# Reading the interface between a minibinder and a DUF1641 protein

The target is a DUF1641 domain-containing protein from Syntrophobacteraceae, and the binder is a helical miniprotein of 63 residues.

Target sequence: MAEIKSTLDLVMERTRNLTLTEEEKREQALSEFRDNLKGLLQKYQDKILTVEQFKRELHSLKESSTASDNTTVIRLIAGRLDPDRDNHMLLTLLSDVCSLDVHGIISILEDYRKHLESAAHDIMAGMVKALSTKGISGTAVVPNLDASPEWPKAQIEGRKRFEAMLDREIRRLSSIT

Starting design: MSIPYSRAYAEKMEKRVRKLIKKAKKGDEEARRELEELYEQAKDYPNFRMDDVLEILRRFLSR

Co-folded model of the target and the binder:
Amino acid sequence: MAEIKSTLDLVMERTRNLTLTEEEKREQALSEFRDNLKGLLQKYQDKILTVEQFKRELHSLKESSTASDNTTVIRLIAGRLDPDRDNHMLLTLLSDVCSLDVHGIISILEDYRKHLESAAHDIMAGMVKALSTKGISGTAVVPNLDASPEWPKAQIEGRKRFEAMLDREIRRLSSIT
Amino acid sequence: MSIPYSRAYAEKMEKRVRKLIKKAKKGDEEARRELEELYEQAKDYPNFRMDDVLEILRRFLSR
């Protein structure tokens, strides 16, 4: 028995297949661009490239690539941000290469540091108080954050808070460029 | 368990996904099933650090 398909069904099938092929080609080109850009980022962070050399290499990569965009560049550079390490080199790229106002990112990094400092202070104060109520006071024992079960929890919560704030800021910056 | 949403977490996940893709291309059905599970987990917890991993997964799984 022959199957009868509507003209609309046949057009929808053909259009869908063609669209997926073009999307696959664009995604493959973006994947190649991403991989090459990751290599450039690593050379820069290893101090093999200066900012000016990174700029030139990025320009050359964009010229030879069939698919690239500024959102991908921003995402890959910002993806290297780590609140527990020095980020000055990456902030320089976001400012000087991506032309972004990085003050929001700097504030988010400062907020993370202050949040953890406050949590550490509160945990240590509680440990001192607990020792005091047991008759152990202030002279021979200094509280150790690493001995507290609350410190790892505070670090996880602080990181989650940081990552949410950073994601929101990176999305915001990407939408206005 | 790694700290979620960190750079280290995203890098580990990308390496794992790329390794599983190589196995799945050779017909490893367990690798393909694991990739499908990772995609379902990743799409429910969006974060810009995971955008590339999600696109790699979506492309390979034809999603």

None of these binders has been made or assayed, so structures and binding effects alike are predictions.

The binder's third helix lies across several target helices. Its F48 sits among target R75, A78, G79, L166, D167 and I170, while its R49, D51 and D52 pair with target E163, R171 and R34/R75, respectively. On the first helix, E14 reaches target K38, and the N-terminal loop rests on target R159 and E163. Each variant is built on and compared with the reference, the best design so far.

## 1. F48->H

With F48->H, binding drops sharply, per model. Phenylalanine fills a largely nonpolar pocket and hydrogen-bonds through its backbone to target D167. With histidine, the binder cannot be placed reliably, probably because the smaller, polar ring is poorly suited to burial there.

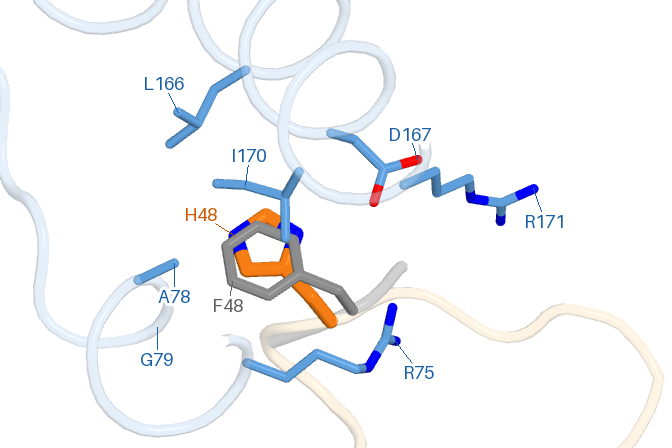
F48->H beside target R75, A78, G79, L166, D167, I170 and R171, with the old side chain gray, the new one orange and target residues blue. Here and below, any dashes link polar atoms that lie close in one sampled model; only those that persist from model to model count as bonds in the text.

## 2. E14->A

In silico, E14->A should lower affinity. Alanine gives up the salt bridge to target K38 and finds nothing in its place. The carboxylate seems to help hold the first helix against this basic patch.

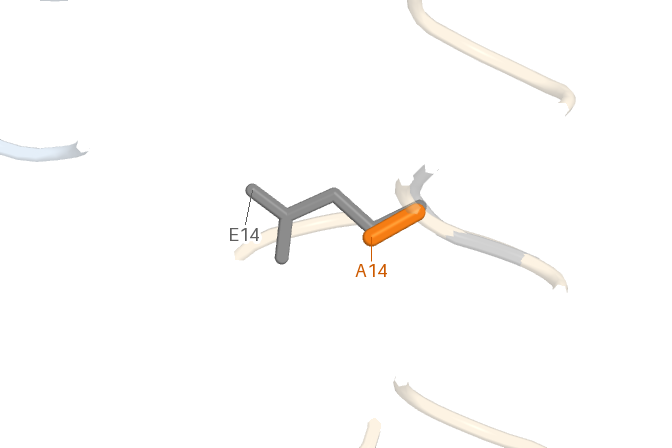
E14->A, with the old binder overlaid on the new pose and no target residue near enough to show.

## 3. R59->T

If we introduce R59->T, we can expect tighter binding. Both side chains, late in the third helix, lie against target E27, and binder R63 now pairs with target E24. A shorter residue may let this end settle, though the contacts do not establish the cause. T59 joins the reference.

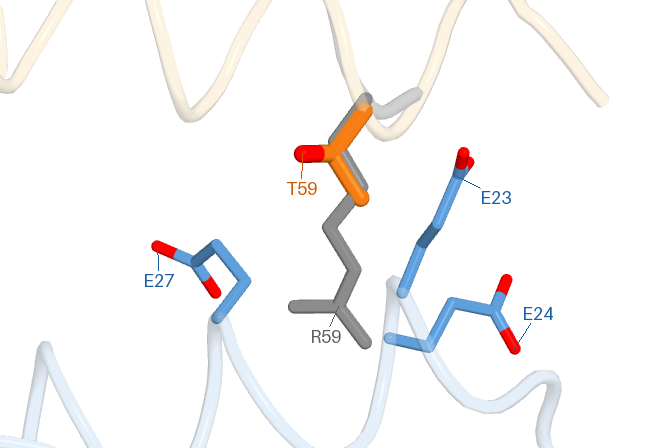
R59->T near target E23, E24 and E27, with the old binder overlaid on the new pose.

## 4. D52->A

With D52->A, modelled binding holds steady. Alanine still touches target R34 but loses the salt bridges to R34 and R75, so those pairs apparently contribute little net benefit. The reference keeps D52.

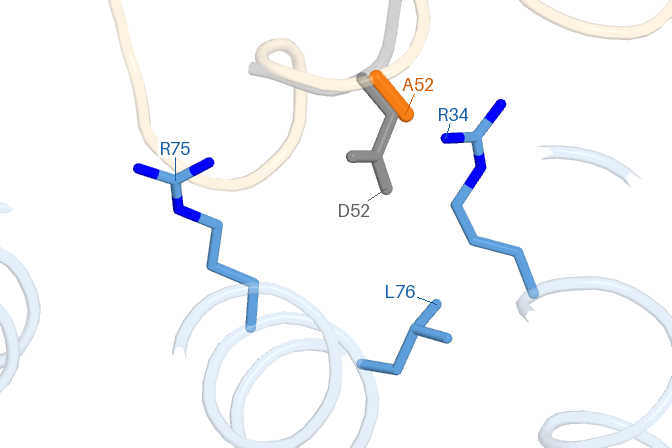
D52->A beside target R34, R75 and L76.

## 5. R63->T

Computationally, R63->T should leave affinity about the same. The C-terminal arginine pairs with target E24, whereas threonine only grazes target L20 and E24. A salt bridge on a presumably mobile tail seems cheap to lose, and the reference stands.

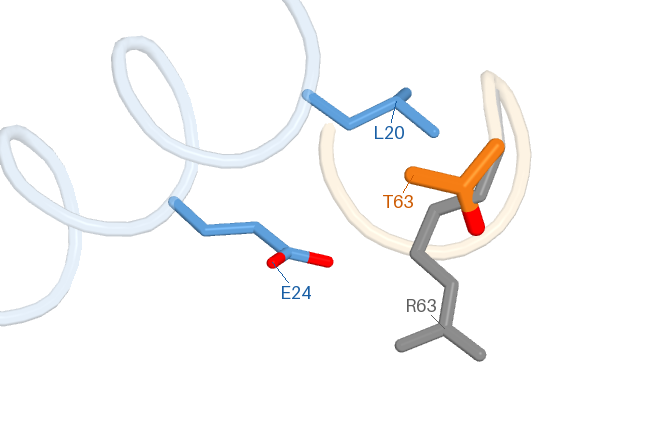
R63->T beside target L20 and E24.

## 6. F48->L

If we make F48->L, the prediction is much looser binding. Leucine keeps the backbone hydrogen bond and most of the pocket contacts, but no longer packs against target D167. Nearby, binder N47 leaves D167 and binder D51 loses target R171. Hydrophobicity alone seems insufficient, and the broad, flat ring may also position its neighbours.

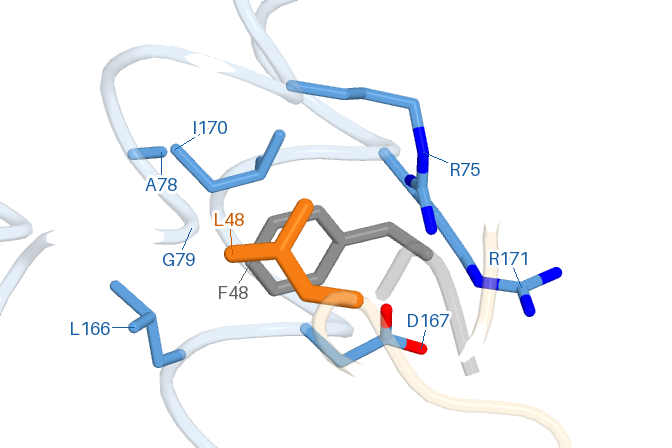
F48->L among target R75, A78, G79, L166, D167, I170 and R171.

## 7. R7->K/R49->N

With R7->K/R49->N, binding falls steeply, per model, and no dependable pose remains. R7 had lain against target R80, while R49 paired with target E163 and hydrogen-bonded to the backbone of target G79 and L81. Losing the charge and reach at 49 is a plausible cause, but the substitutions cannot be separated.

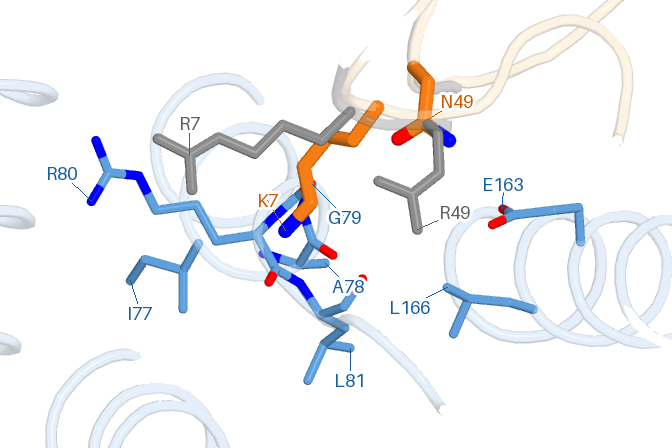
R7->K/R49->N overlaid on the earlier pose, with target residues including G79, R80, L81 and E163.

## 8. S6->V/D51->N

In silico, S6->V/D51->N should greatly lower affinity. S6, in the N-terminal loop, only brushes target R159 and E163, whereas D51 packs against target R75 and pairs with R171. The variant's placement is uncertain. Neutralizing D51 could explain this, though valine may share the blame.

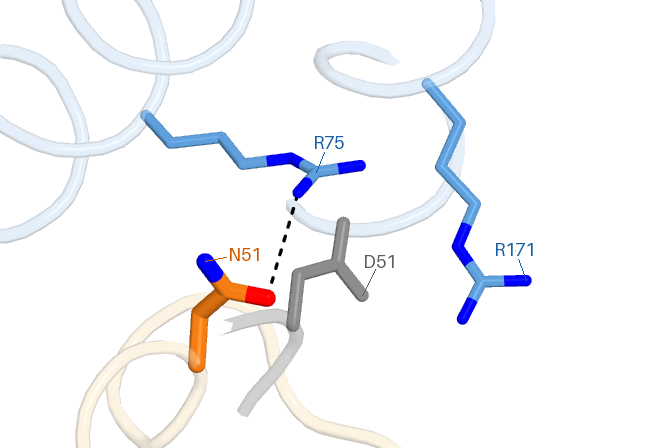
D51->N beside target R75 and R171.

## 9. F48->V

If we introduce F48->V, we should see far looser binding, as the model finds no convincing arrangement for the complex. Short, branched valine presumably leaves much of the space between target G79 and L166 empty.

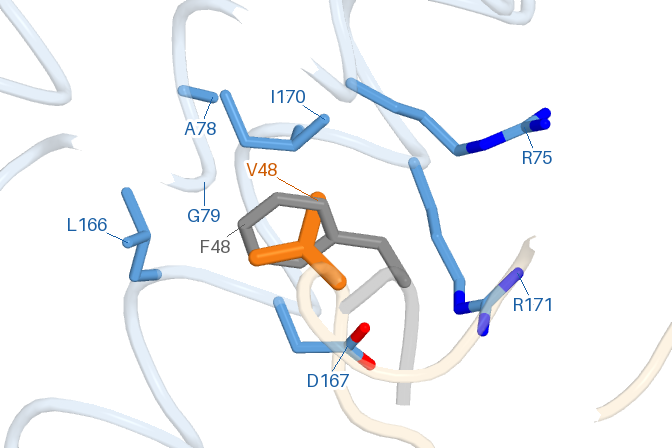
F48->V among target R75, A78, G79, L166, D167, I170 and R171.

## 10. R63->Q

With R63->Q, predicted binding stays level. Glutamine trades the salt bridge with target E24 for a glancing touch, again suggesting that the terminal charge matters little. R63 stays.

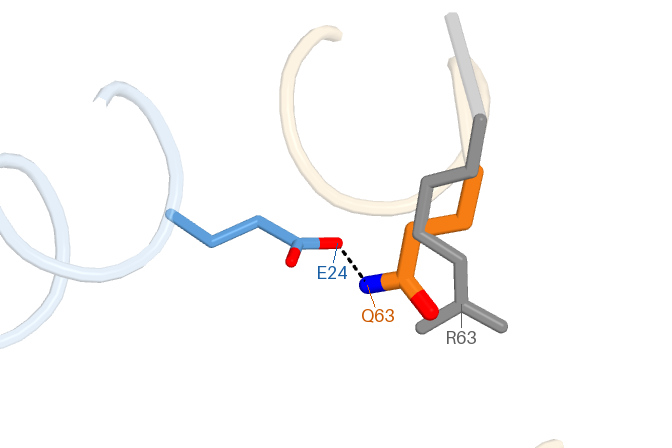
R63->Q beside target E24.

## 11. D52->E

By calculation, D52->E should lower affinity. The longer acid keeps target R34 but switches its other salt bridge from R75 to K38. Since alanine is tolerated, losing R75 is an unlikely explanation. Glutamate may instead fit awkwardly, or compete with binder E14 for K38.

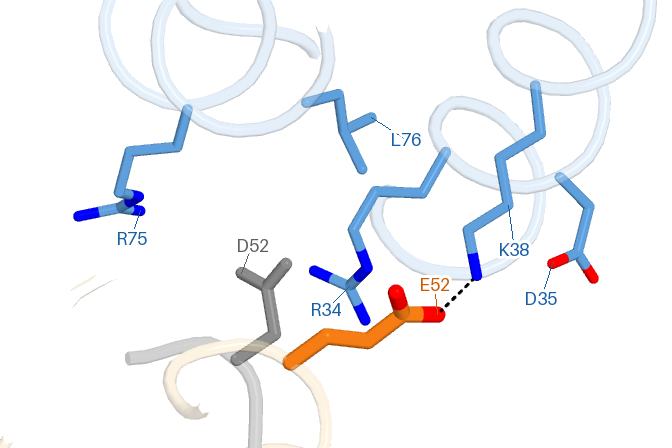
D52->E near target R34, D35, K38, R75 and L76.

## 12. D52->Y

If we make D52->Y, the model anticipates tighter binding. Tyrosine gives up the salt bridges and lies against target L30 and R34. Its ring probably covers nonpolar surface, including the arginine's aliphatic stem, more fully than alanine or either acid can. Y52 is carried forward.

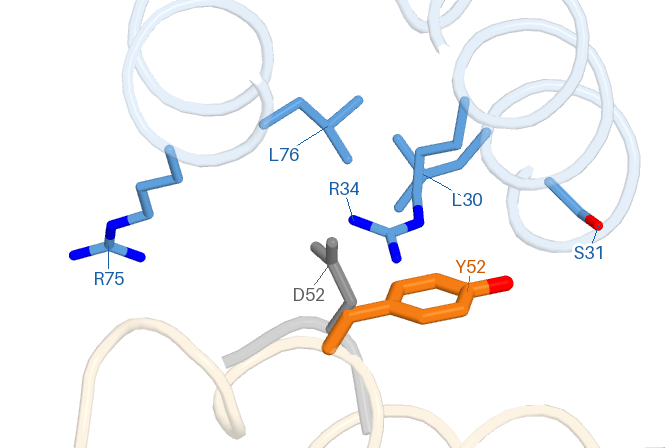
D52->Y near target L30, S31, R34, R75 and L76.

## 13. R63->A

With R63->A, binding is essentially unchanged, per model. In the current reference the arginine only skims target L20 and E24, so little is lost when alanine makes no lasting contact. The reference remains as it is.

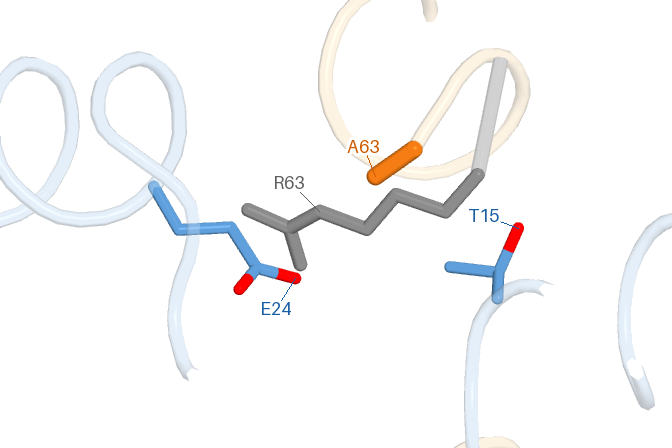
R63->A near target T15 and E24, with the old binder overlaid on the new pose.

## 14. I3->K/R49->K

In silico, I3->K/R49->K should raise affinity. K3 loses isoleucine's contact with target R159. K49 drops the hydrogen bonds to the target backbone but keeps G79 and the E163 salt bridge, and its charge no longer sits near target R159. That relief may help, although neither substitution can be credited alone. Both enter the reference.

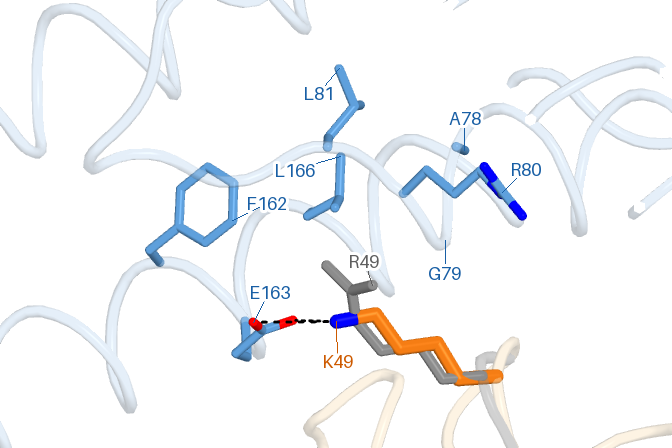
R49->K near target residues including G79, L81, E163 and L166.

## 15. F48->R/D51->N

If we introduce F48->R/D51->N, we can expect much looser binding, with no trustworthy pose. The pair puts a charge into the nonpolar pocket and removes the acid bridging target R75 and R171. Either could be enough to unseat the binder.

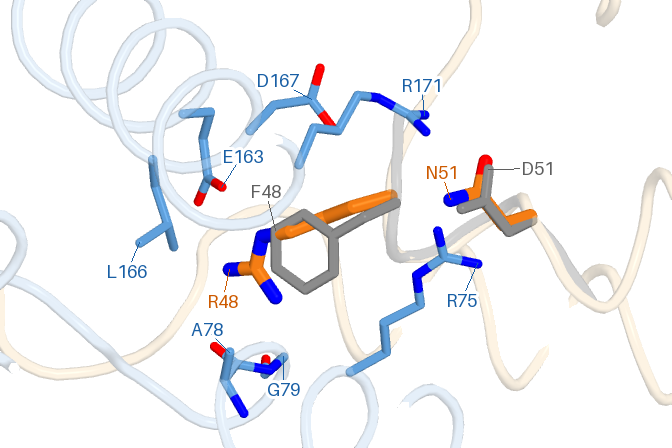
F48->R/D51->N overlaid on the earlier pose, with target residues including R75, L166, D167 and R171.

## 16. R7->F

With R7->F, modelled binding drops. Arginine lies against target R80 despite their like charges, while phenylalanine moves to target L76 and G79. Removing a repulsion looks attractive, but arginines can stack, and that contact may be worth more than the ring's new packing.

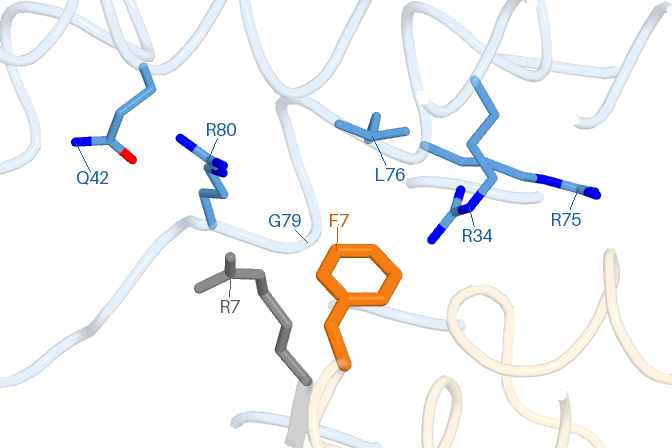
R7->F near target residues including R75, L76, G79 and R80.

## 17. P46->A

Computationally, P46->A should lower affinity. Both residues merely graze target D167 and R171, so the local contacts do not explain it. Proline may stiffen the loop leading into F48. Farther off, binder R18 switches from target D35 to E27, and binder R63 loses target E23, consistent with a shifted pose.

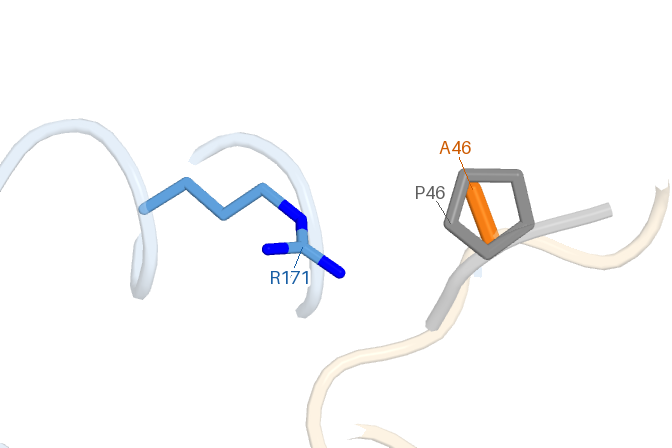
P46->A beside target R171.

## 18. A42->L

If we make A42->L, the prediction is tighter binding. Neither residue, on the second helix, holds a contact with the target. Elsewhere, binder P4 gains target R159 and binder I56 gains target E27. The effect is presumably indirect, perhaps through better packing within the binder. L42 joins the reference.

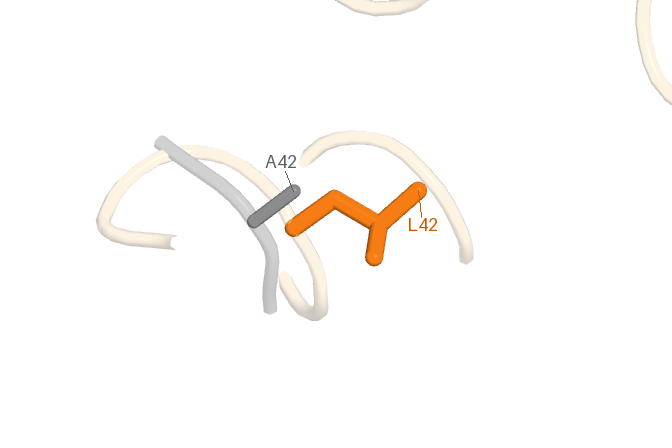
A42->L, with no target residue near enough to show.

## 19. E14->D/R63->F

With E14->D/R63->F, binding drops sharply, per model. The shorter D14 keeps target K38 but loses R34, while remaining near the like-charged D35. F63 keeps target L20 but loses the salt bridge to E23, and binder P4 leaves target R159 and K160. Earlier tolerance at 63 casts suspicion on D14, but the aromatic ring is not tested alone.

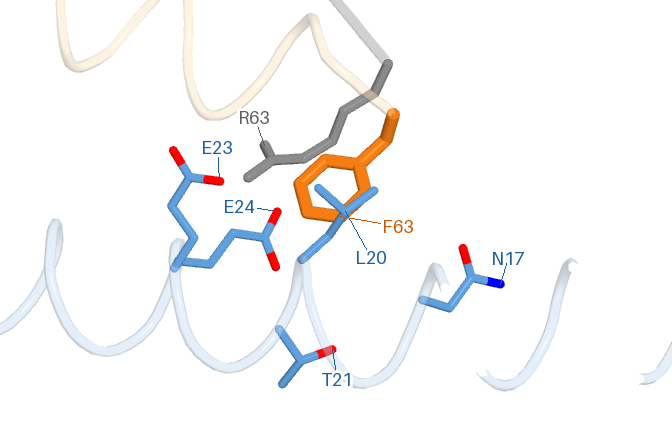
R63->F near target N17, L20, T21, E23 and E24.

## The resulting design

The best design is variant 18, carrying I3->K/A42->L/R49->K/D52->Y/R59->T. It is predicted to bind far better than the start, with a confidently modelled interface.

Final sequence: MSKPYSRAYAEKMEKRVRKLIKKAKKGDEEARRELEELYEQLKDYPNFKMDYVLEILRTFLSR

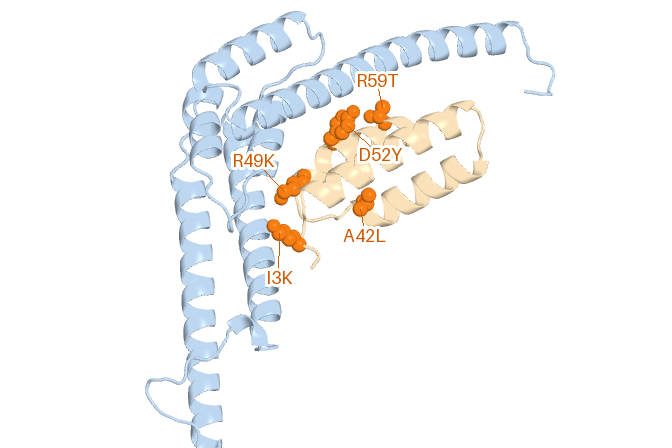
The final complex, with the target pale blue, the binder pale orange and side chains that differ from the start as orange spheres.

## What this target wants

Above all, the predictions favor phenylalanine at binder position 48, in the pocket lined by target A78, G79, L166 and I170. Histidine, leucine and valine are all poor replacements. Beside it, they favor a long basic residue at 49 for target E163 and aspartate at 51 for target R75 and R171, although that evidence comes only from paired substitutions.

At binder position 52, they favor tyrosine over an acid, packing against target L30 and R34 and, in the final model, hydrogen-bonding to target E27. Glutamate at 14 suits target R34 and K38, and arginine at 7 does better than phenylalanine beside target R80. Proline at 46, leucine at 42 and threonine at 59 appear to help indirectly, while 63 accepts small or polar residues.

The changes to avoid are shrinking or polarizing the anchor at 48, removing the charges around it, and trimming E14. Salt bridges need judging one at a time, since those at 52 and 63 can go with little predicted cost.